Redesigning a minibinder against a pentapeptide repeat protein

The target was a pentapeptide repeat protein from Xylanimonas: MDVMGEDWWARDLSDQQFDGARFVDADLSEATATGATFTDCTFRGVRFNASHWTDTAFTGCTFHRCTFFDARFERCKLVGSSFDDCTFDVLHVDGGNWSFVSLRRAPLERVEIVGARFREADLVGVKAAHAVLRGCDFSGAELLDADLTGADLTGSDLSALDPRHARLDGAIIDTTQAVALAESLGLVVHP

The starting binder had 65 residues: MITRSELKKLIRKEALELYKSYGFENKEDENLSDEEKKEKEFDKDVDKLKEKMNKLYEKLQKLQK

Backbone model:
Amino acid sequence: MDVMGEDWWARDLSDQQFDGARFVDADLSEATATGATFTDCTFRGVRFNASHWTDTAFTGCTFHRCTFFDARFERCKLVGSSFDDCTFDVLHVDGGNWSFVSLRRAPLERVEIVGARFREADLVGVKAAHAVLRGCDFSGAELLDADLTGADLTGSDLSALDPRHARLDGAIIDTTQAVALAESLGLVVHP
Amino acid sequence: MITRSELKKLIRKEALELYKSYGFENKEDENLSDEEKKEKEFDKDVDKLKEKMNKLYEKLQKLQK
């Protein structure tokens, strides 16, 4: 199924299922969905600006040159999806499963992500200065060369973060996270 | 020759296929206890997959020395 240059502005995609569909230069701005499923779909040059996705799955999907300005994902499953050359200004994520995603070198400076699973995610080189990344599970993630300057990381699992290979100036953490980071530096912390 | 980066990519690819086999529900089944059980079983299977792949990687590294 190919969706080429189509205007799906403000469309309600609730309960729809797409398998292996290709979206090219489509406009999904202000689209909404509850319970939709996208499996092995590709999105090239697609606008998701101000779209709202609830209890929706994007499994193994590929996003290339897509925009997510003011997009919102609530309790969505994005397992195994990848993002390349995308923008995410004012992106909001609340809960959901983003395990095994690739957001390599993604510009995340203006995102707010709360309570999402990013287990084993490829976050190499992400630009997340001043991002809000609260209560997220980053276990097993790749965070080499991540810029987390001034980011709010409170409550997130940072066990995969090597402080020697990420920028952390001004990042906000709690005491439990401080111990985890010290141990990542090779310190032995006694109770 | 396989690198650690290539190994991680392979693990992600296999984990995605495993995830698809579990048939996770979207919204109409809001029984969170059942979804949490599925996620825990999936996580255990991912851990087993990682152990197997890392053991193979270590064996390959020894053979190349």
């Amino acid at each position: 199924m190919d969706v080429m240059g189509e205007d799906w502005w403000a469309r309600d995609l609730s309960d729809q299922q797409f398998d292996g569909a290709r979206f090219v230069d489509a406009d999904l701005s202000e689209a909404t969905a509850t319970g939709a499923t996208f499996t092995d779909c590709t999105f090239r040059g697609v606008r998701f600006n101000a779209s709202h996705w609830t209890d929706t799955a994007f499994t193994g999907c590929t996003f290339h040159r897509c925009t997510f300005f003011d997009a919102r994902f609530e309790r969505c499953k994005l397992v195994g999806s990848s993002f390349d050359d995308c923008t995410f200004d004012v992106l909001h994520v609340d809960g959901g499963n983003w395990s095994f995603v690739s957001l390599r070198r993604a510009p995340l400076e203006r995102v707010e992500i709360v309570g999402a699973r990013f287990r084993e995610a490829d976050l190499v080189g992400v630009k997340a200065a001043h991002a809000v990344l609260r209560g997220c599970d980053f276990s097993g993630a790749e965070l080499l060369d991540a810029d987390l300057t001034g980011a709010d990381l409170t409550g997130s699992d940072l066990s995969a973060l090597d402080p020697r290979h990420a920028r952390l100036d001004g990042a906000i953490i709690d005491t439990t996270q401080a111990v985890a980071l010290a141990e990542s530096l090779g310190l032995v912390v006694h109770p | 020759m396989i690198t650690r980066s290539e190994l991680k990519k392979l693990i992600r690819k296999e984990a995605l296929e495993l995830y698809k086999s579990y048939g996770f529900e979207n919204k109409e089944d809001e029984n969170l206890s059942d979804e949490e059980k599925k996620e825990k079983e999936f996580d255990k299977d991912v851990d087993k997959l990682k152990e197997k792949m890392n053991k193979l990687y270590e064996k390959l590294q020894k053979l190349q020395k």

The binder laid two helices and their connecting loop across the target's repeats. The site had a nonpolar center at target Val79 and Phe100, bordered by basic Arg117 and Arg119 and acidic Glu120, Asp122 and Glu142. All structures and outcomes here were computed, not measured. Each trial was compared with the best design so far, called the parent.

1. L16A/Y19F/K52L changed binder Leu16, which rested on target Gly60, Val79 and Gly80, Tyr19, which lay against Thr59 and Val79, and Lys52, which had no steady contact. Computed binding went down, and the parent stayed. The variant could not be placed confidently. Shortening the leucine may have left a gap, but its effect was not isolated.

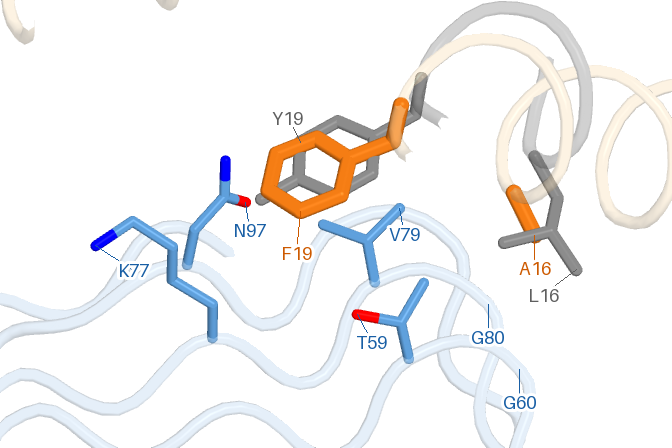
L16A and Y19F near target Thr59, Val79 and Gly80, with old side chains gray, new ones orange and target residues blue. Here and below, any dashes link polar atoms that lie close in one sampled model; only those that persist from model to model count as bonds in the text.

2. A15E replaced a binder alanine that sat against target Phe100. The substitution was predicted to diminish binding sharply and was dropped. No reliable complex emerged, but there was probably little room beside the ring for a larger, charged group that prefers water.

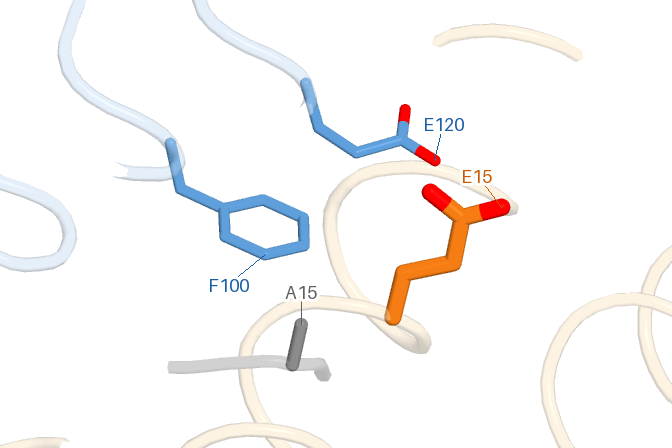
A15E beside target Phe100 and Glu120.

3. E25A trimmed a binder loop residue whose backbone hydrogen-bonded to target Lys77. It was predicted to be harmless but no help, so the parent stayed. Alanine made the same backbone bond, suggesting that the glutamate side chain contributed little.

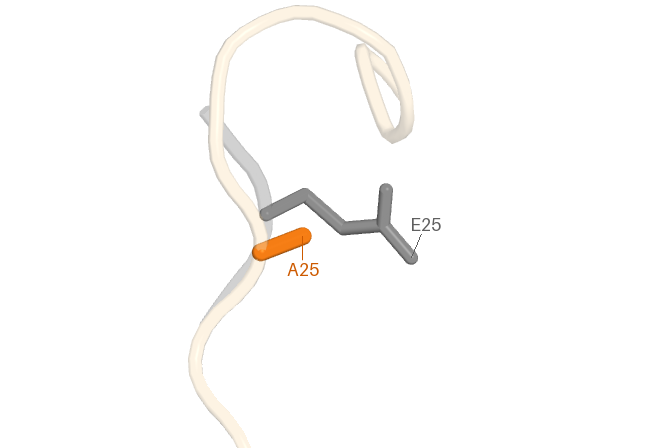
E25A, with no target residue close enough to be drawn.

4. S5H enlarged a serine in the binder's first helix that had no steady target contact. Computed binding went up, and His5 was carried forward. The histidine only grazed target Arg104, Asp122 and Glu142. Meanwhile, binder Arg12 gained salt bridges to Asp122 and Glu142, and binder Lys8 lost its bridge to Glu142. The benefit may therefore have been partly indirect, through a better seating of Arg12 in the acidic patch.

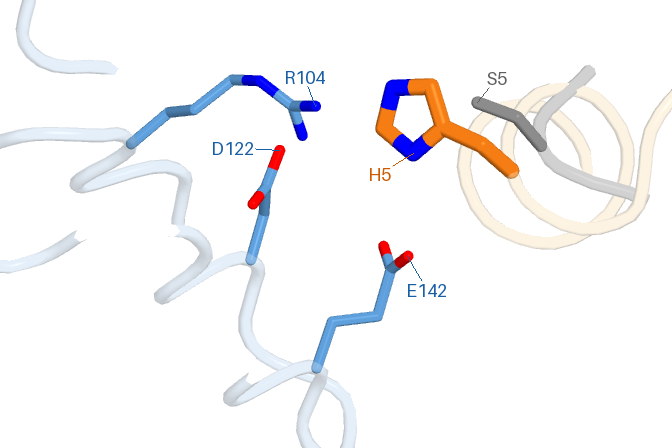
S5H near target Arg104, Asp122 and Glu142.

5. K8F replaced a binder lysine that now formed a salt bridge with target Glu120 and leaned on Glu142. It was predicted to be harmful and was discarded. Phenylalanine still touched Glu142 but could not pair with Glu120, and binder Arg12 lost its hydrogen bond to the Glu120 backbone. This acidic edge appeared to suit a flexible, positive side chain better than a nonpolar ring.

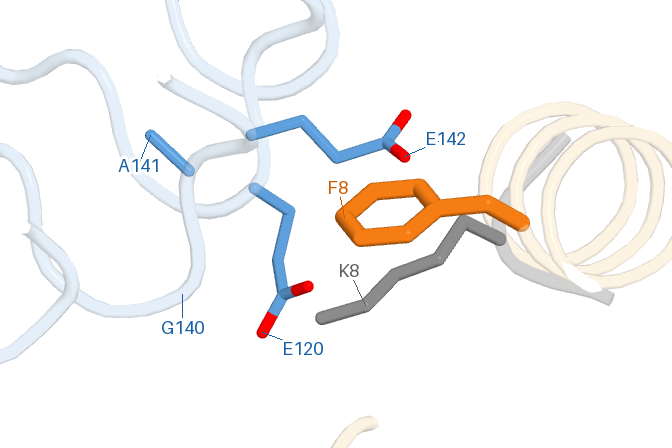
K8F with target Glu120, Gly140, Ala141 and Glu142.

6. E25T/N26P/L32D altered the binder loop. Glu25 had its backbone bond to target Lys77, and Leu32 had no steady partner. Asn26 hydrogen-bonded to the target backbone at Ala36, Asp55 and Thr56 and lay against Thr56 and Ala57. The set was predicted to boost binding and became the parent. Thr25 kept the backbone bond, Pro26 settled on target Gly35 and Thr56, and binder Lys27 reached Thr34, although binder Glu35 lost a salt bridge to Lys77. Proline may have stiffened the loop in a suitable shape, but the credit belonged to the whole set.

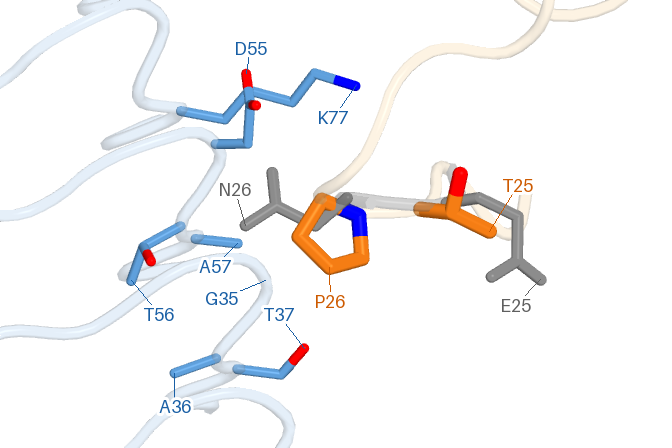
E25T and N26P near target Gly35, Thr56 and Lys77.

7. V46Y put a large aromatic group in the binder's second helix, where valine touched target Phe100 and Arg119. Computed binding fell, so valine stayed. Tyrosine kept both contacts and added a hydrogen bond to target Glu120, but binder His5 lost a hydrogen bond to Glu142 and binder Leu16 lost touch with Gly80. The extra bulk may have shifted the binder, costing more elsewhere than it gained locally.

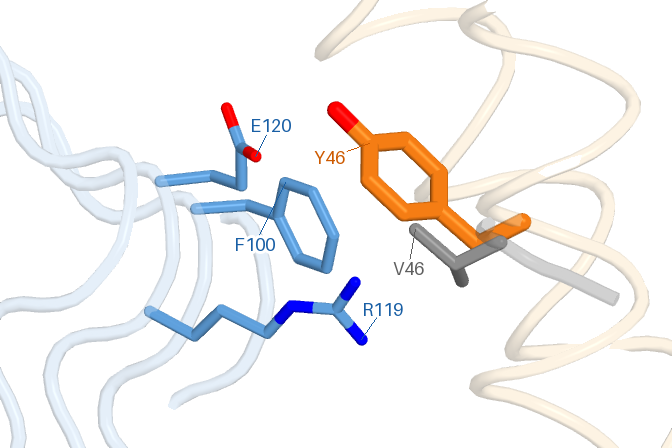
V46Y with target Phe100, Arg119 and Glu120.

8. Y19K/P26H/E39R changed three binder contacts: Tyr19 on target Thr59 and Val79, Pro26 on Gly35 and Thr56, and Glu39 in a salt bridge with Arg117. The combination was predicted to be very harmful and was rejected. Its placement was uncertain. Charge on the nonpolar patch, a looser loop and repulsion from Arg117 were all plausible causes.

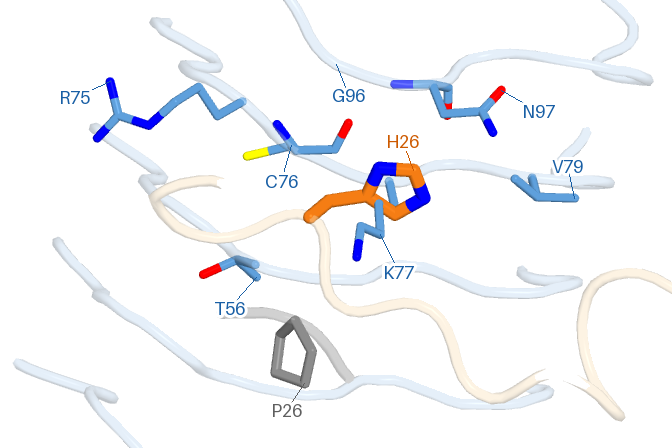
P26H laid onto the parent's pose, near target Thr56, Arg75, Lys77 and Val79.

9. K13A/E28D/E36N changed three binder residues without steady target contacts. Computed binding was essentially unchanged, and the parent was retained. Asp28 lay against target Arg75, Lys77 and Gly96, binder His5 settled on Arg104, and binder Lys27 traded Thr34 for Asp55. These peripheral contacts apparently offered no net advantage.

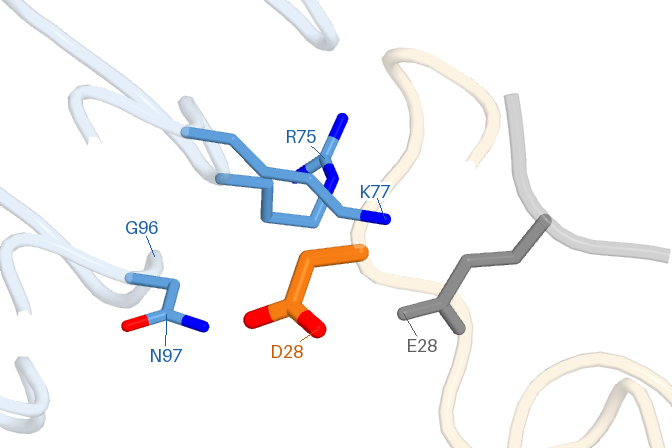
E28D near target Arg75, Lys77, Gly96 and Asn97, with the parent laid onto the new pose.

10. K20P/D43A/V46A affected both binder helices. Lys20 paired with target Asp40 and touched Thr59, Asp43 bridged Arg117 and Arg119, and Val46 rested on Phe100 and Arg119. Computed binding dropped steeply, and none of the substitutions was kept. Without a dependable model of the complex, the likely explanations were lost salt bridges, reduced packing and a helix disturbed by proline.

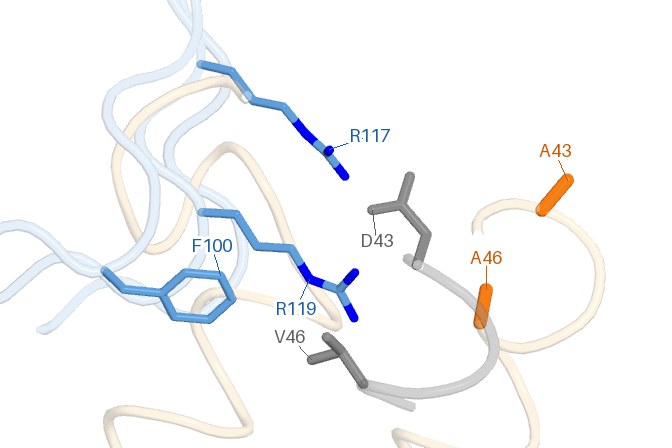
D43A and V46A laid onto the parent's pose, beside target Phe100, Arg117 and Arg119.

11. A15G/E17K/L56E removed the binder methyl group lying against target Phe100 and changed two residues with no steady contacts. Together they were predicted to be helpful, and all three entered the parent. Gly15 only brushed Phe100, while binder Arg12 gained packing against target Glu120 and Ala121. A smaller residue may have let the helix settle, consistent with trial 2, though the charge changes at positions 17 and 56 could also have mattered.

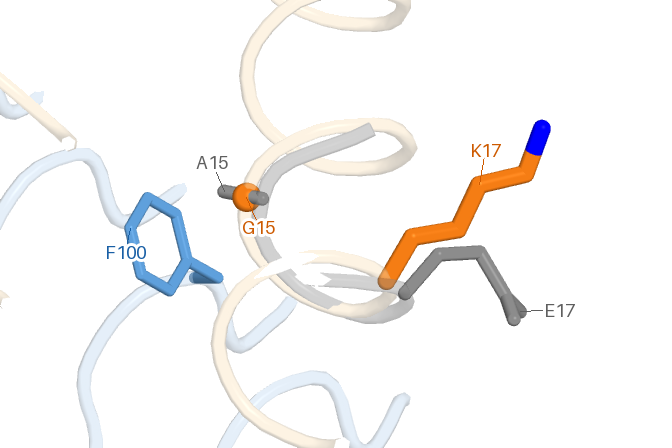
A15G and E17K, shown with target Phe100.

12. I11F/R12N/Y19F changed the binder's first helix. Ile11 lightly touched target Phe100 and Glu120, and Tyr19 lay on Thr59 and Val79. Arg12 stretched over Phe100 and Ala121, bonded to the Glu120 backbone and paired with Asp122 and Glu142. The set was predicted to diminish binding greatly and was dropped. No confident arrangement was found. Short, neutral asparagine probably could not replace the arginine's network, although Y19F, also present in trial 1, may have contributed.

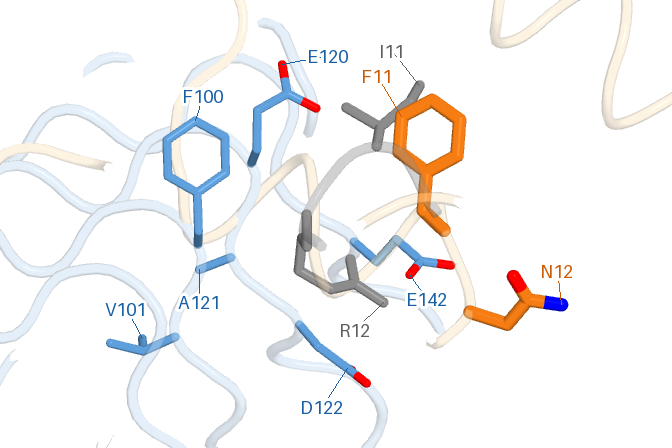
I11F and R12N laid onto the parent's pose, near target Phe100, Glu120, Asp122 and Glu142.

13. E6D/E41D/D47E swapped acidic side chains at three binder positions, of which only Asp47 had a steady contact, a salt bridge to target Arg119. Computed binding held about level, and the parent stayed. Glu47 lost the bridge and sat near the like charge of target Glu120. Binder Asp43 and Val46 each lost a contact with Arg119, but binder Lys50 also no longer sat close to that positive charge, perhaps offsetting the cost.

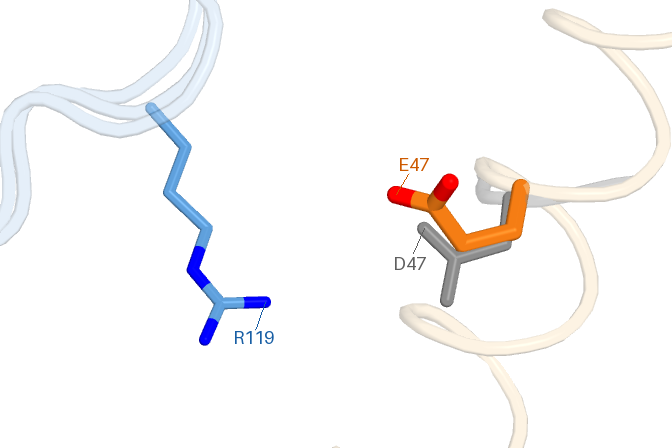
D47E beside target Arg119.

14. K8R/L18I/Q61M changed two binder residues without steady contacts, along with Lys8, which paired with target Glu120, bonded to the Gly140 backbone and touched Glu142. The trio was predicted to be harmful and was set aside. Arg8 kept the latter two contacts but lost the salt bridge. Binder Arg12 also left Ala121, and binder Glu39 lost its bridge to Arg117. As in trial 5, losing the Glu120 pairing may have mattered, though K8R was not tested alone.

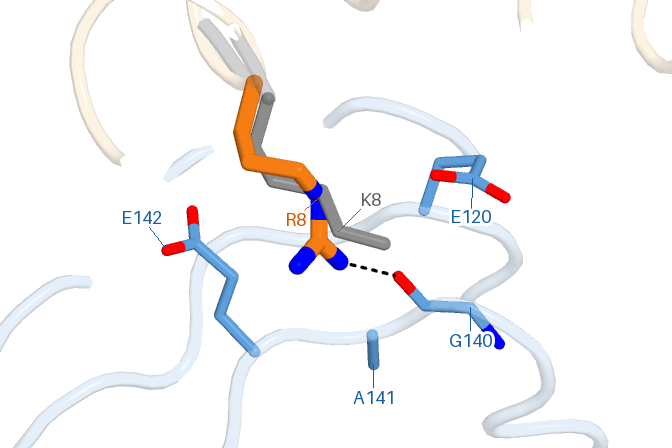
K8R with target Glu120, Gly140, Ala141 and Glu142.

15. E28H/F42M/D43E replaced binder Glu28, near the like charge of target Asp55, Phe42, against Phe100, and Asp43, paired with Arg117 and Arg119. Computed binding went down, leaving the parent in place. His28 grazed Asp55 and Glu43 kept both salt bridges, but Met42 made no steady contact and binder Val46 lost touch with Arg119. The missing aromatic contact with Phe100 was a likely, though not isolated, cause.

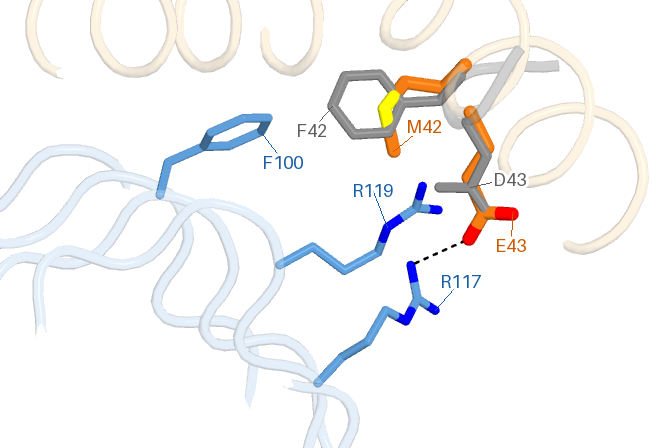
F42M and D43E near target Phe100, Arg117 and Arg119.

The best design came from trial 11, carried S5H/A15G/E17K/E25T/N26P/L32D/L56E and was predicted to bind far better than the start, with a confidently modelled interface: MITRHELKKLIRKEGLKLYKSYGFTPKEDENDSDEEKKEKEFDKDVDKLKEKMNKEYEKLQKLQK

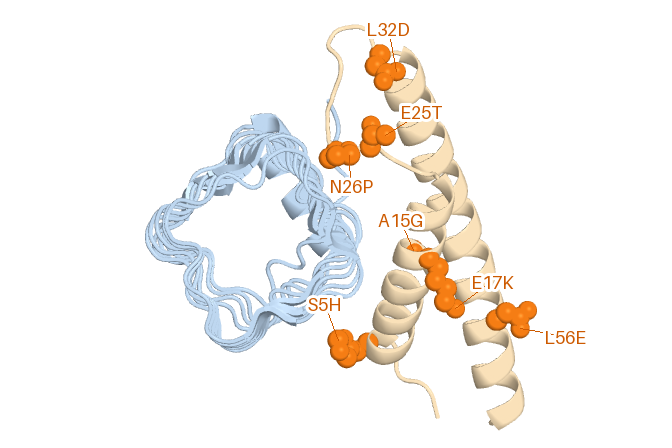
The final complex, with the target pale blue, the binder pale orange and side chains that differ from the start as orange spheres.

The predictions favored a binder that covered the target's nonpolar center closely, with Leu16 and Tyr19 over Val79 and an aromatic Phe42 and compact Val46 against Phe100. A small residue suited position 15. Glutamate there, or tyrosine at 46, was predicted to be harmful on its own.

Around that center, they favored complementary charges. Binder Lys8 and Arg12 faced the acidic patch with His5 alongside, Lys20 met target Asp40, and Glu39 and Asp43 faced the target's arginines. The preferred loop carried Pro26 and held target Lys77 through the backbone of position 25, whose side chain could vary. Several of these preferences rested on grouped substitutions, but overall the predictions argued against crowding Phe100, thinning the nonpolar contacts or giving up the salt bridges at positions 8 and 12.